The target is a lysozyme from Acinetobacter, or possibly one domain of it: MQNKTKLCVGAIGGILAVSIGGVQWTQEREGTVLKPYYDSGRVATVGTGTTVYPNGQKVKITDPPITKKQATEFLQYHMKGDSTVLNQSLKGVKLSQDEYDVYADFVYQYGRNTWLRSSMLRNLKQAKYVQACNSLLLYKYITKHGKKVDCSIATNKCSGVWKWQVKRNKKCLEAQ

The starting binder is a nanobody, numbered sequentially along its chain: EVQLVESGGGLVQAGGSLRLSCVASGIDISSDVMAWYRQPPGNERDWVATITSLGTYYADSVKGRFTVSRDNAKNTLYLQMNSLEPEDTATYYCWDKDNGIWGQGTLVTVSS

Here is the predicted structure of the unmutated complex.
Amino acid sequence: MQNKTKLCVGAIGGILAVSIGGVQWTQEREGTVLKPYYDSGRVATVGTGTTVYPNGQKVKITDPPITKKQATEFLQYHMKGDSTVLNQSLKGVKLSQDEYDVYADFVYQYGRNTWLRSSMLRNLKQAKYVQACNSLLLYKYITKHGKKVDCSIATNKCSGVWKWQVKRNKKCLEAQ
Amino acid sequence: EVQLVESGGGLVQAGGSLRLSCVASGIDISSDVMAWYRQPPGNERDWVATITSLGTYYADSVKGRFTVSRDNAKNTLYLQMNSLEPEDTATYYCWDKDNGIWGQGTLVTVSS
């Protein structure tokens, strides 16, 4: 079975969720921390970027450590929720699994609302797959101290964010 | 060029100490969530320690023996490792969560 075969998103016999490989790819980027800590935004975080447990409770800094298995389970649960939004927004669109996994990783990092307003989604609905891949490169900004910072500019000292967008773009193009 | 470069690894006898350094270039780590991981030979990468603007956090296996810190003027993350045991033998990696990048690693070997 070819990795580049495009299948209907959100349909029986098509793509319903991120692949195991896609989850692992996101987990590699996010790393895994087994005790609760405060992230840069002062949000209590554990595992692979988990801020809300599957039971709906927010992570508390006083919560006990988790296992690696739990960290992966929490990530999978979050990404399963993201797939609901992805699948609805991509109804009628065909993607390869690798394309889907790239957009799922984007949603995990940038959020569902950013995805829903994205140039990628707009281009995909017009069957402009390569243009959608290239639209990923537009998402190169972070907020630091209340200011929007372009991470593709080396002197802005956030080039890791840009480096990952380039990786997403490359994987997306290779999936065509 | 964006990178994290670890150094300070080497061979040390059990009970000894080492200080690892992770020098960042192309990113500013001063307020980032930074961490150390280690990969024992033939095993998966394990979390060791995390530093944030609000505190430090340690795996149970290293608590009380290892200390993570950073020097913002040098854009450098440190791991002070005391009372080393053969089980601490691993390649040690630096990680920046906010930028999503890993270093290339530095090997620590603890002989009995």
């Amino acid at each position: 079975m070819q990795n580049k075969t495009k299948l209907c998103v959100g349909a029986i016999g098509g793509i319903l969720a991120v692949s195991i490989g896609g989850v692992q790819w996101t987990q590699e980027r996010e790393g895994t921390v087994l005790k609760p800590y405060y992230d840069s935004g002062r949000v209590a975080t554990v595992g692979t970027g988990t801020t809300v447990y599957p039971n709906g409770q927010k992570v508390k800094i006083t919560d006990p450590p988790i296992t690696k298995k739990q960290a992966t389970e929490f990530l999978q649960y979050h990404m399963k929720g993201d797939s609901t939004v992805l699948n609805q927004s991509l109804k009628g669109v065909k993607l390869s699994q690798d394309e889907y996994d790239v957009y799922a990783d984007f949603v995990y990092q940038y959020g569902r609302n950013t995805w829903l307003r994205s140039s990628m989604l707009r281009n995909l609905k017009q069957a402009k797959y390569v243009q959608a891949c290239n639209s990923l490169l537009l998402y190169k900004y972070i907020t630091k101290h209340g200011k929007k910072v372009d991470c593709s500019i080396a002197t802005n000292k956030c080039s890791g964010v840009w480096k990952w967008q380039v990786k997403r773009n490359k994987k997306c193009l290779e999936a065509q | 060029e964006v990178q994290l470069v670890e150094s300070g690894g080497g061979l040390v006898q059990a009970g000894g100490s080492l200080r690892l350094s992770c020098v960042a270039s192309g990113i500013d780590i001063s307020s980032d969530v930074m961490a150390w991981y280690r990969q024992p030979p033939g095993n998966e990468r394990d979390w060791v320690a995390t530093i944030t603007s609000l505190g430090t956090y340690y795996a149970d296996s290293v608590k009380g023996r290892f200390t993570v810190s950073r020097d913002n003027a040098k854009n450098t993350l440190y791991l002070q490792m005391n009372s080393l045991e053969p089980e601490d033998t691993a390649t040690y990696y630096c990680w920046d969560k906010d930028n999503g990048i890993w270093g290339q690693g530095t090997l620590v070997t603890v002989s009995s």

All structures and binding effects described here are computed, not measured.

The first step is Y58D/W95K. The binder's Y58, in CDR2, hydrogen-bonds through its backbone to target K35, and its W95, in CDR3, packs against target E30 and G31. For this binder, the pair is predicted to hinder binding severely. No reliable pose emerges. Trading two aromatic rings for charges may be the cause, but neither mutation can be singled out.

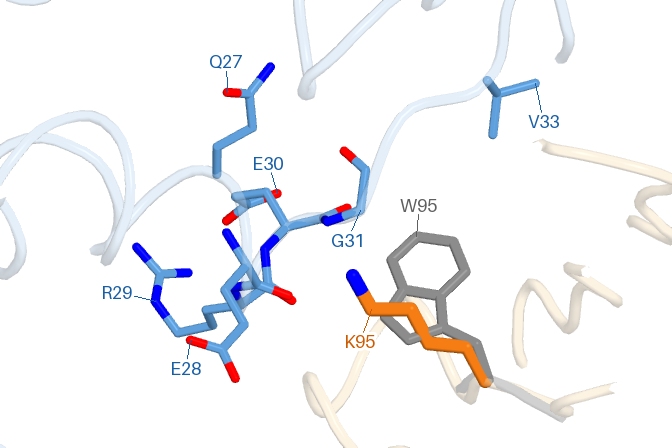
W95K laid onto the earlier pose near target E30 and G31, with the old side chain gray, the new one orange and target residues blue. In every panel, a dashed line is a polar contact in that particular model; a bond that most other predictions lack is treated as absent in the text.

Next comes G26Y in CDR1, where the glycine only grazes target K157, C158 and S159. Predicted binding improves, and this becomes the running best. The tyrosine rests on target A154, and its backbone hydrogen-bonds to S159. In CDR2, binder T52 and Y57 also gain hydrogen bonds to the backbone of target Y38. The ring probably covers surface that glycine leaves bare and steadies the loop.

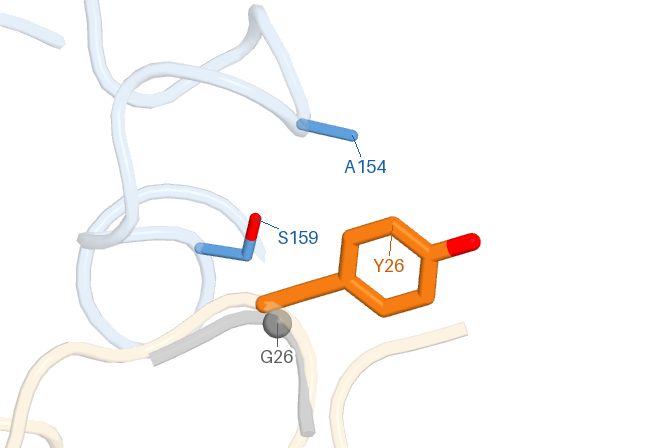
G26Y with target A154 and S159.

Y26W replaces that tyrosine, with its contacts to target A154 and S159. Judged against the running best, it confers no real change in predicted binding, so tyrosine stays. Tryptophan makes the same contacts, suggesting that either large ring serves.

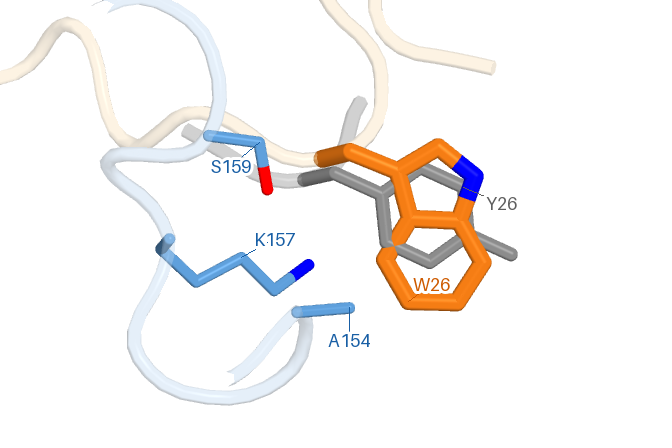
Y26W with target A154, K157 and S159.

Y26P changes the same tyrosine beside target A154 and S159. The modelled hold on the target is looser. Proline makes no lasting contact. Binder I27 shifts from target C158 to K157, D28 loses its backbone bond to K157, and V2 leaves K163. With no amide hydrogen and a constrained backbone, proline likely puts this stretch out of register.

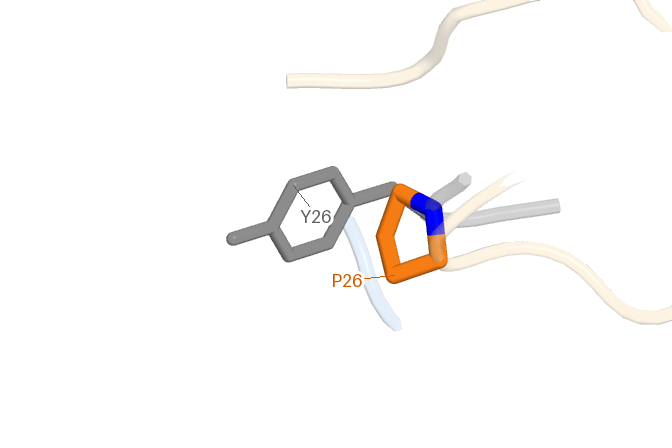
Y26P, with the old binder laid onto the new pose and no target residue close enough to draw.

D28Y alters a CDR1 aspartate that lies against target K157 and pairs with it backbone to backbone. Modelled with the target, the variant is seemingly a much weaker binder. It has no dependable pose. A small acidic side chain may suit the neighboring lysine better than a bulky ring.

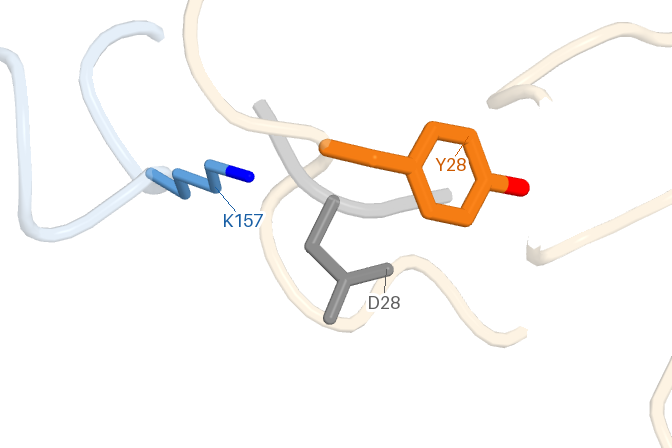
D28Y laid onto the earlier pose, with target K157.

Y58D returns alone, at the tyrosine whose backbone bonds to target K35. For this binder, it is expected to hinder binding. That bond survives, but binder T52 loses its bond to target Y38, and D28 no longer packs on target K157. The ring may support the binder's own structure. The larger drop in the first step hints that W95K adds harm, although the background differs.

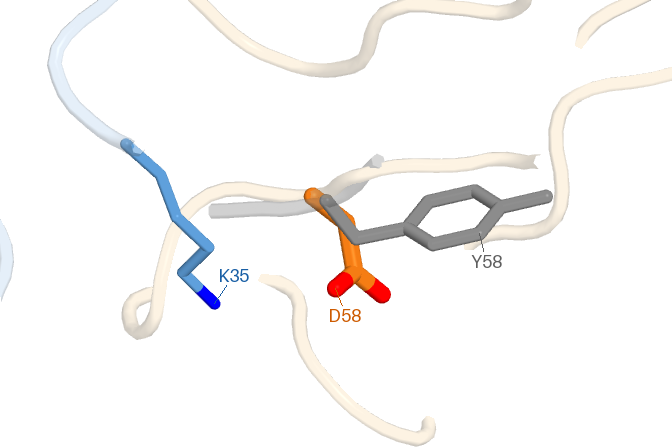
Y58D with target K35.

V33D/N99D changes a CDR1 valine that packs against target Y37 and D39, and a CDR3 asparagine that lies on target G160 and bonds to its backbone. Predicted binding falls sharply. The model settles on no convincing pose. Binder D33 could repel target D39, and D99 lacks asparagine's side-chain hydrogen-bond donor, so either could be responsible.

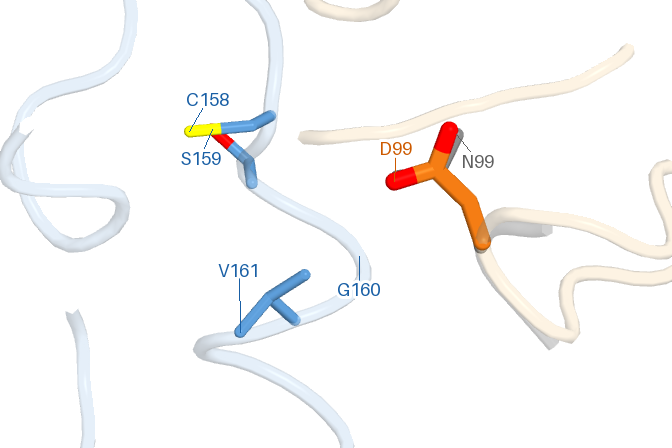
N99D with target C158, S159, G160 and V161.

V33L/Y57I alters the same valine along with binder Y57, which packs against target P36 and Y37 and bonds to the backbone of Y38. Judged against the running best, the pair leaves computed binding about level and is not kept. Both new residues touch target Y37, and I57 also reaches K35. That packing may offset the lost contacts with target P36 and D39 and the lost bonds from binder positions 52 and 57 to Y38.

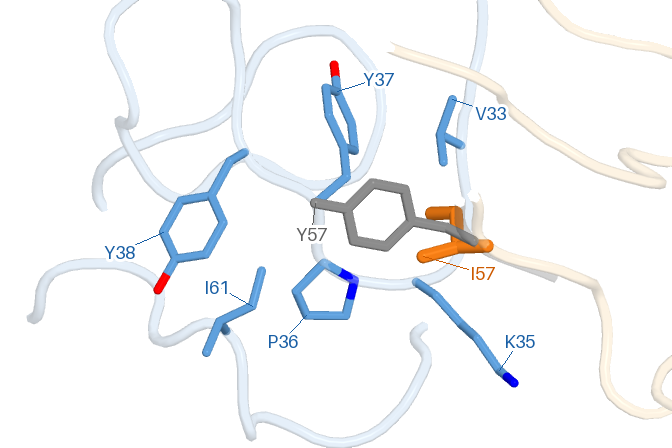
Y57I with target K35, P36, Y37 and Y38.

V33L is then made alone, again at the valine against target Y37 and D39. The predicted hold is far looser. Leucine keeps only the Y37 contact, just as in the previous step, so its contacts do not explain the difference. Perhaps the longer side chain fits only when binder position 57 is smaller.

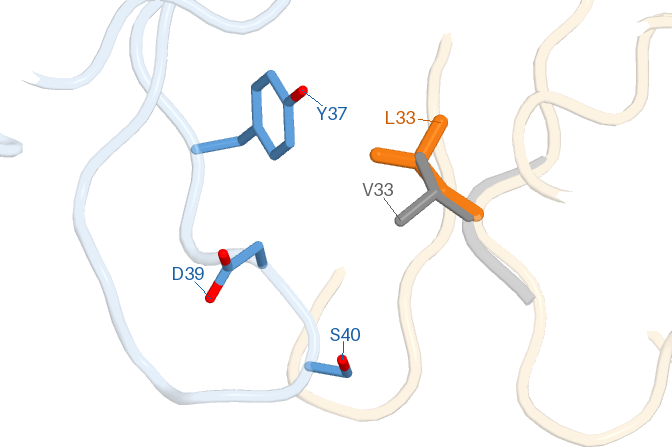
V33L with target Y37, D39 and S40.

S31R/Y57K changes a CDR1 serine that brushes target S40, and the tyrosine lying along target P36 to Y38. In the model, this variant appears a far weaker binder. No trustworthy pose is found. Lysine at 57 would sit near target K35, which may be unfavorable, but its effect cannot be separated from the arginine's.

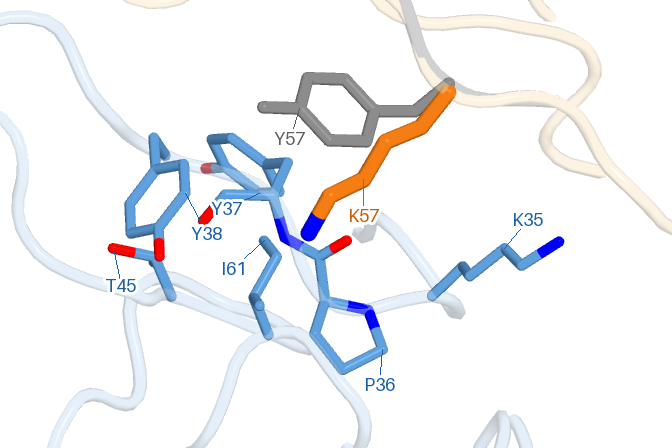
Y57K laid onto the earlier pose, with target K35, P36, Y37 and Y38.

K97Y replaces the CDR3 lysine that forms a salt bridge with target E30. For this binder, it is predicted to hinder binding greatly. The pose becomes uncertain, plausibly because a neutral ring cannot balance the glutamate's charge.

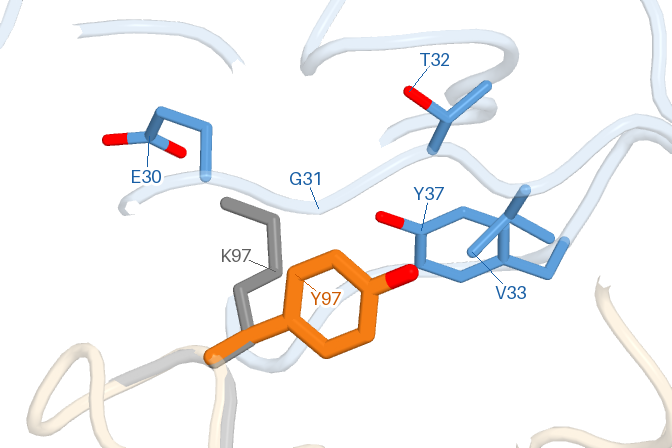
K97Y laid onto the earlier pose, with target E30, G31 and Y37.

Y57E swaps out the tyrosine that packs on target P36 and Y37 and bonds to Y38. Computed binding is greatly reduced. No firm pose remains. Both designs with a charge here fare badly, while the one with isoleucine holds level, so this patch seems to prefer uncharged packing.

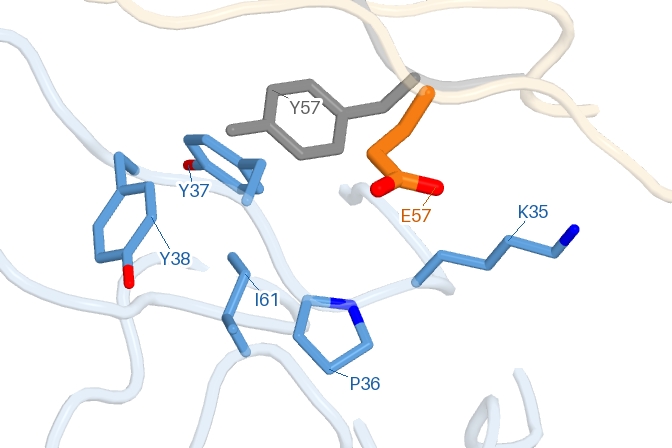
Y57E with target K35, P36, Y37 and Y38.

Y58F/G100P changes two residues that make backbone hydrogen bonds, binder Y58 to target K35 and the CDR3 glycine to target W164. Judged against the running best, the pair confers much better predicted binding and is carried forward. Both bonds disappear, and F58 hardly meets K35. P100 now packs against target R29, and binder N99 gains contact with C158. Proline may stiffen CDR3 in a useful shape, though this step cannot divide the credit.

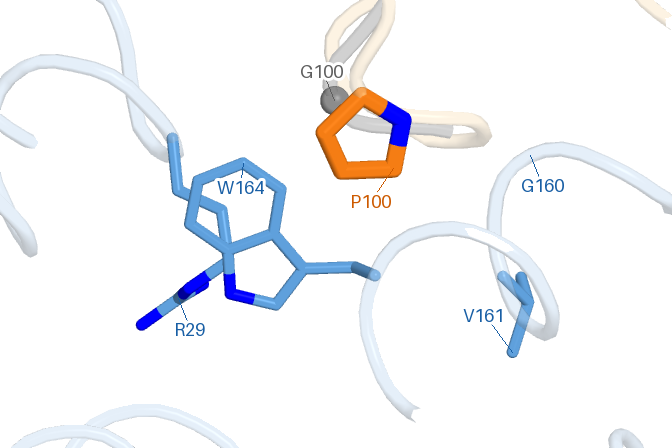
G100P with target R29, G160, V161 and W164.

F58V replaces the phenylalanine that only skims target K35. The expected hold is much looser. The backbone bond to K35 returns and binder N99 gains one to target V161, while Y26 loses one of its bonds to S159. These contacts explain little. Aspartate and valine both bond to K35 yet fare worse than the rings they replace, suggesting that the ring matters more than the bond.

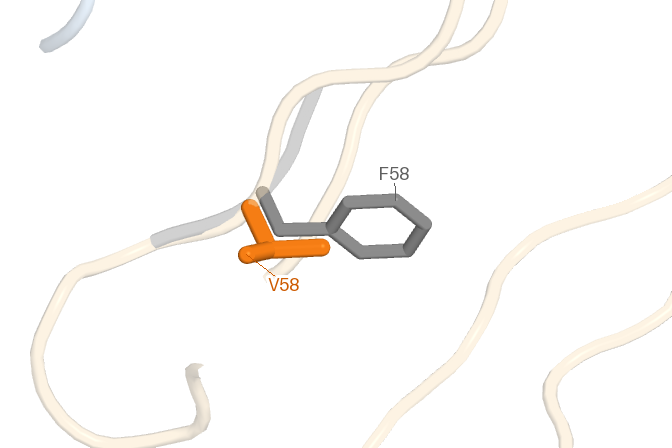
F58V, with no target residue close enough to draw.

P100N replaces the proline resting on target R29. The modelled variant looks a much weaker binder. It yields no credible pose. This supports a role for proline's rigidity or packing, without showing how much it gains over glycine.

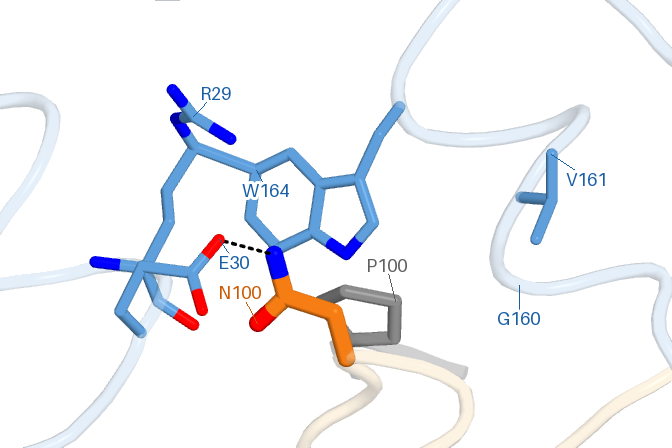
P100N with target R29, E30, G160 and W164.

K97Y is repeated on the current running best, where the lysine still pairs with target E30. For this binder too, it is predicted to hinder binding severely. Again no reliable pose forms, and the same result in both backgrounds points to the salt bridge as an anchor.

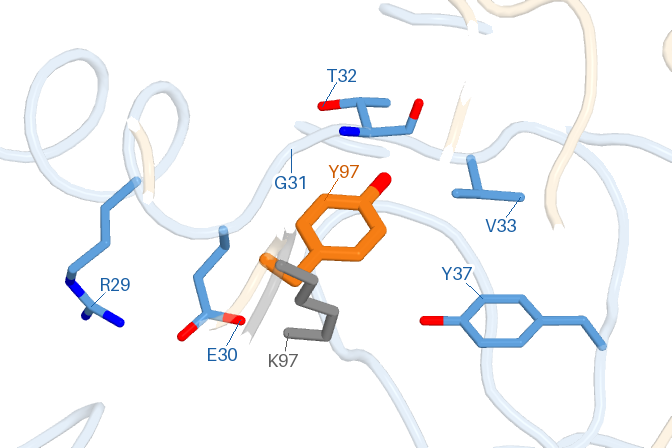
K97Y laid onto the earlier pose, with target R29, E30 and Y37.

The best design overall carries G26Y/Y58F/G100P and is predicted to bind far better than the start, with moderate confidence in its modelled interface: EVQLVESGGGLVQAGGSLRLSCVASYIDISSDVMAWYRQPPGNERDWVATITSLGTYFADSVKGRFTVSRDNAKNTLYLQMNSLEPEDTATYYCWDKDNPIWGQGTLVTVSS

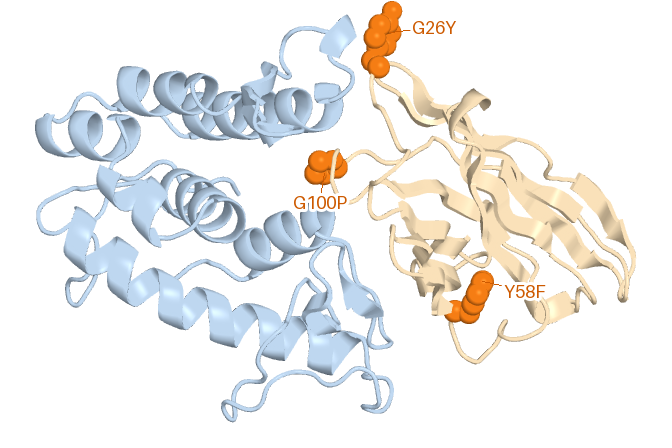
The final complex, with the target pale blue, the binder pale orange and side chains that differ from the start as orange spheres.

Along target A154 to V161, the predictions favor a large aromatic at binder position 26, D28 beside target K157, and a backbone free to hydrogen-bond, with N99 retained against G160. At target R29 to G31, they favor P100, the positive charge of K97 and probably the ring of W95. Around target Y37 and Y38, they favor valine at binder 33 and an uncharged packing residue at 57, with an aromatic at 58.

The binder's framework also contributes contacts that no step tests: its Y37 meets target T32, W47 covers target V33 to K35, E44 and D46 pair with target K68, and D60 pairs with target K35. On the binder, the predictions argue against proline at 26, tyrosine at 28 or 97, leucine at 33 on its own, a charge at 57, losing the ring at 58, and asparagine at 100.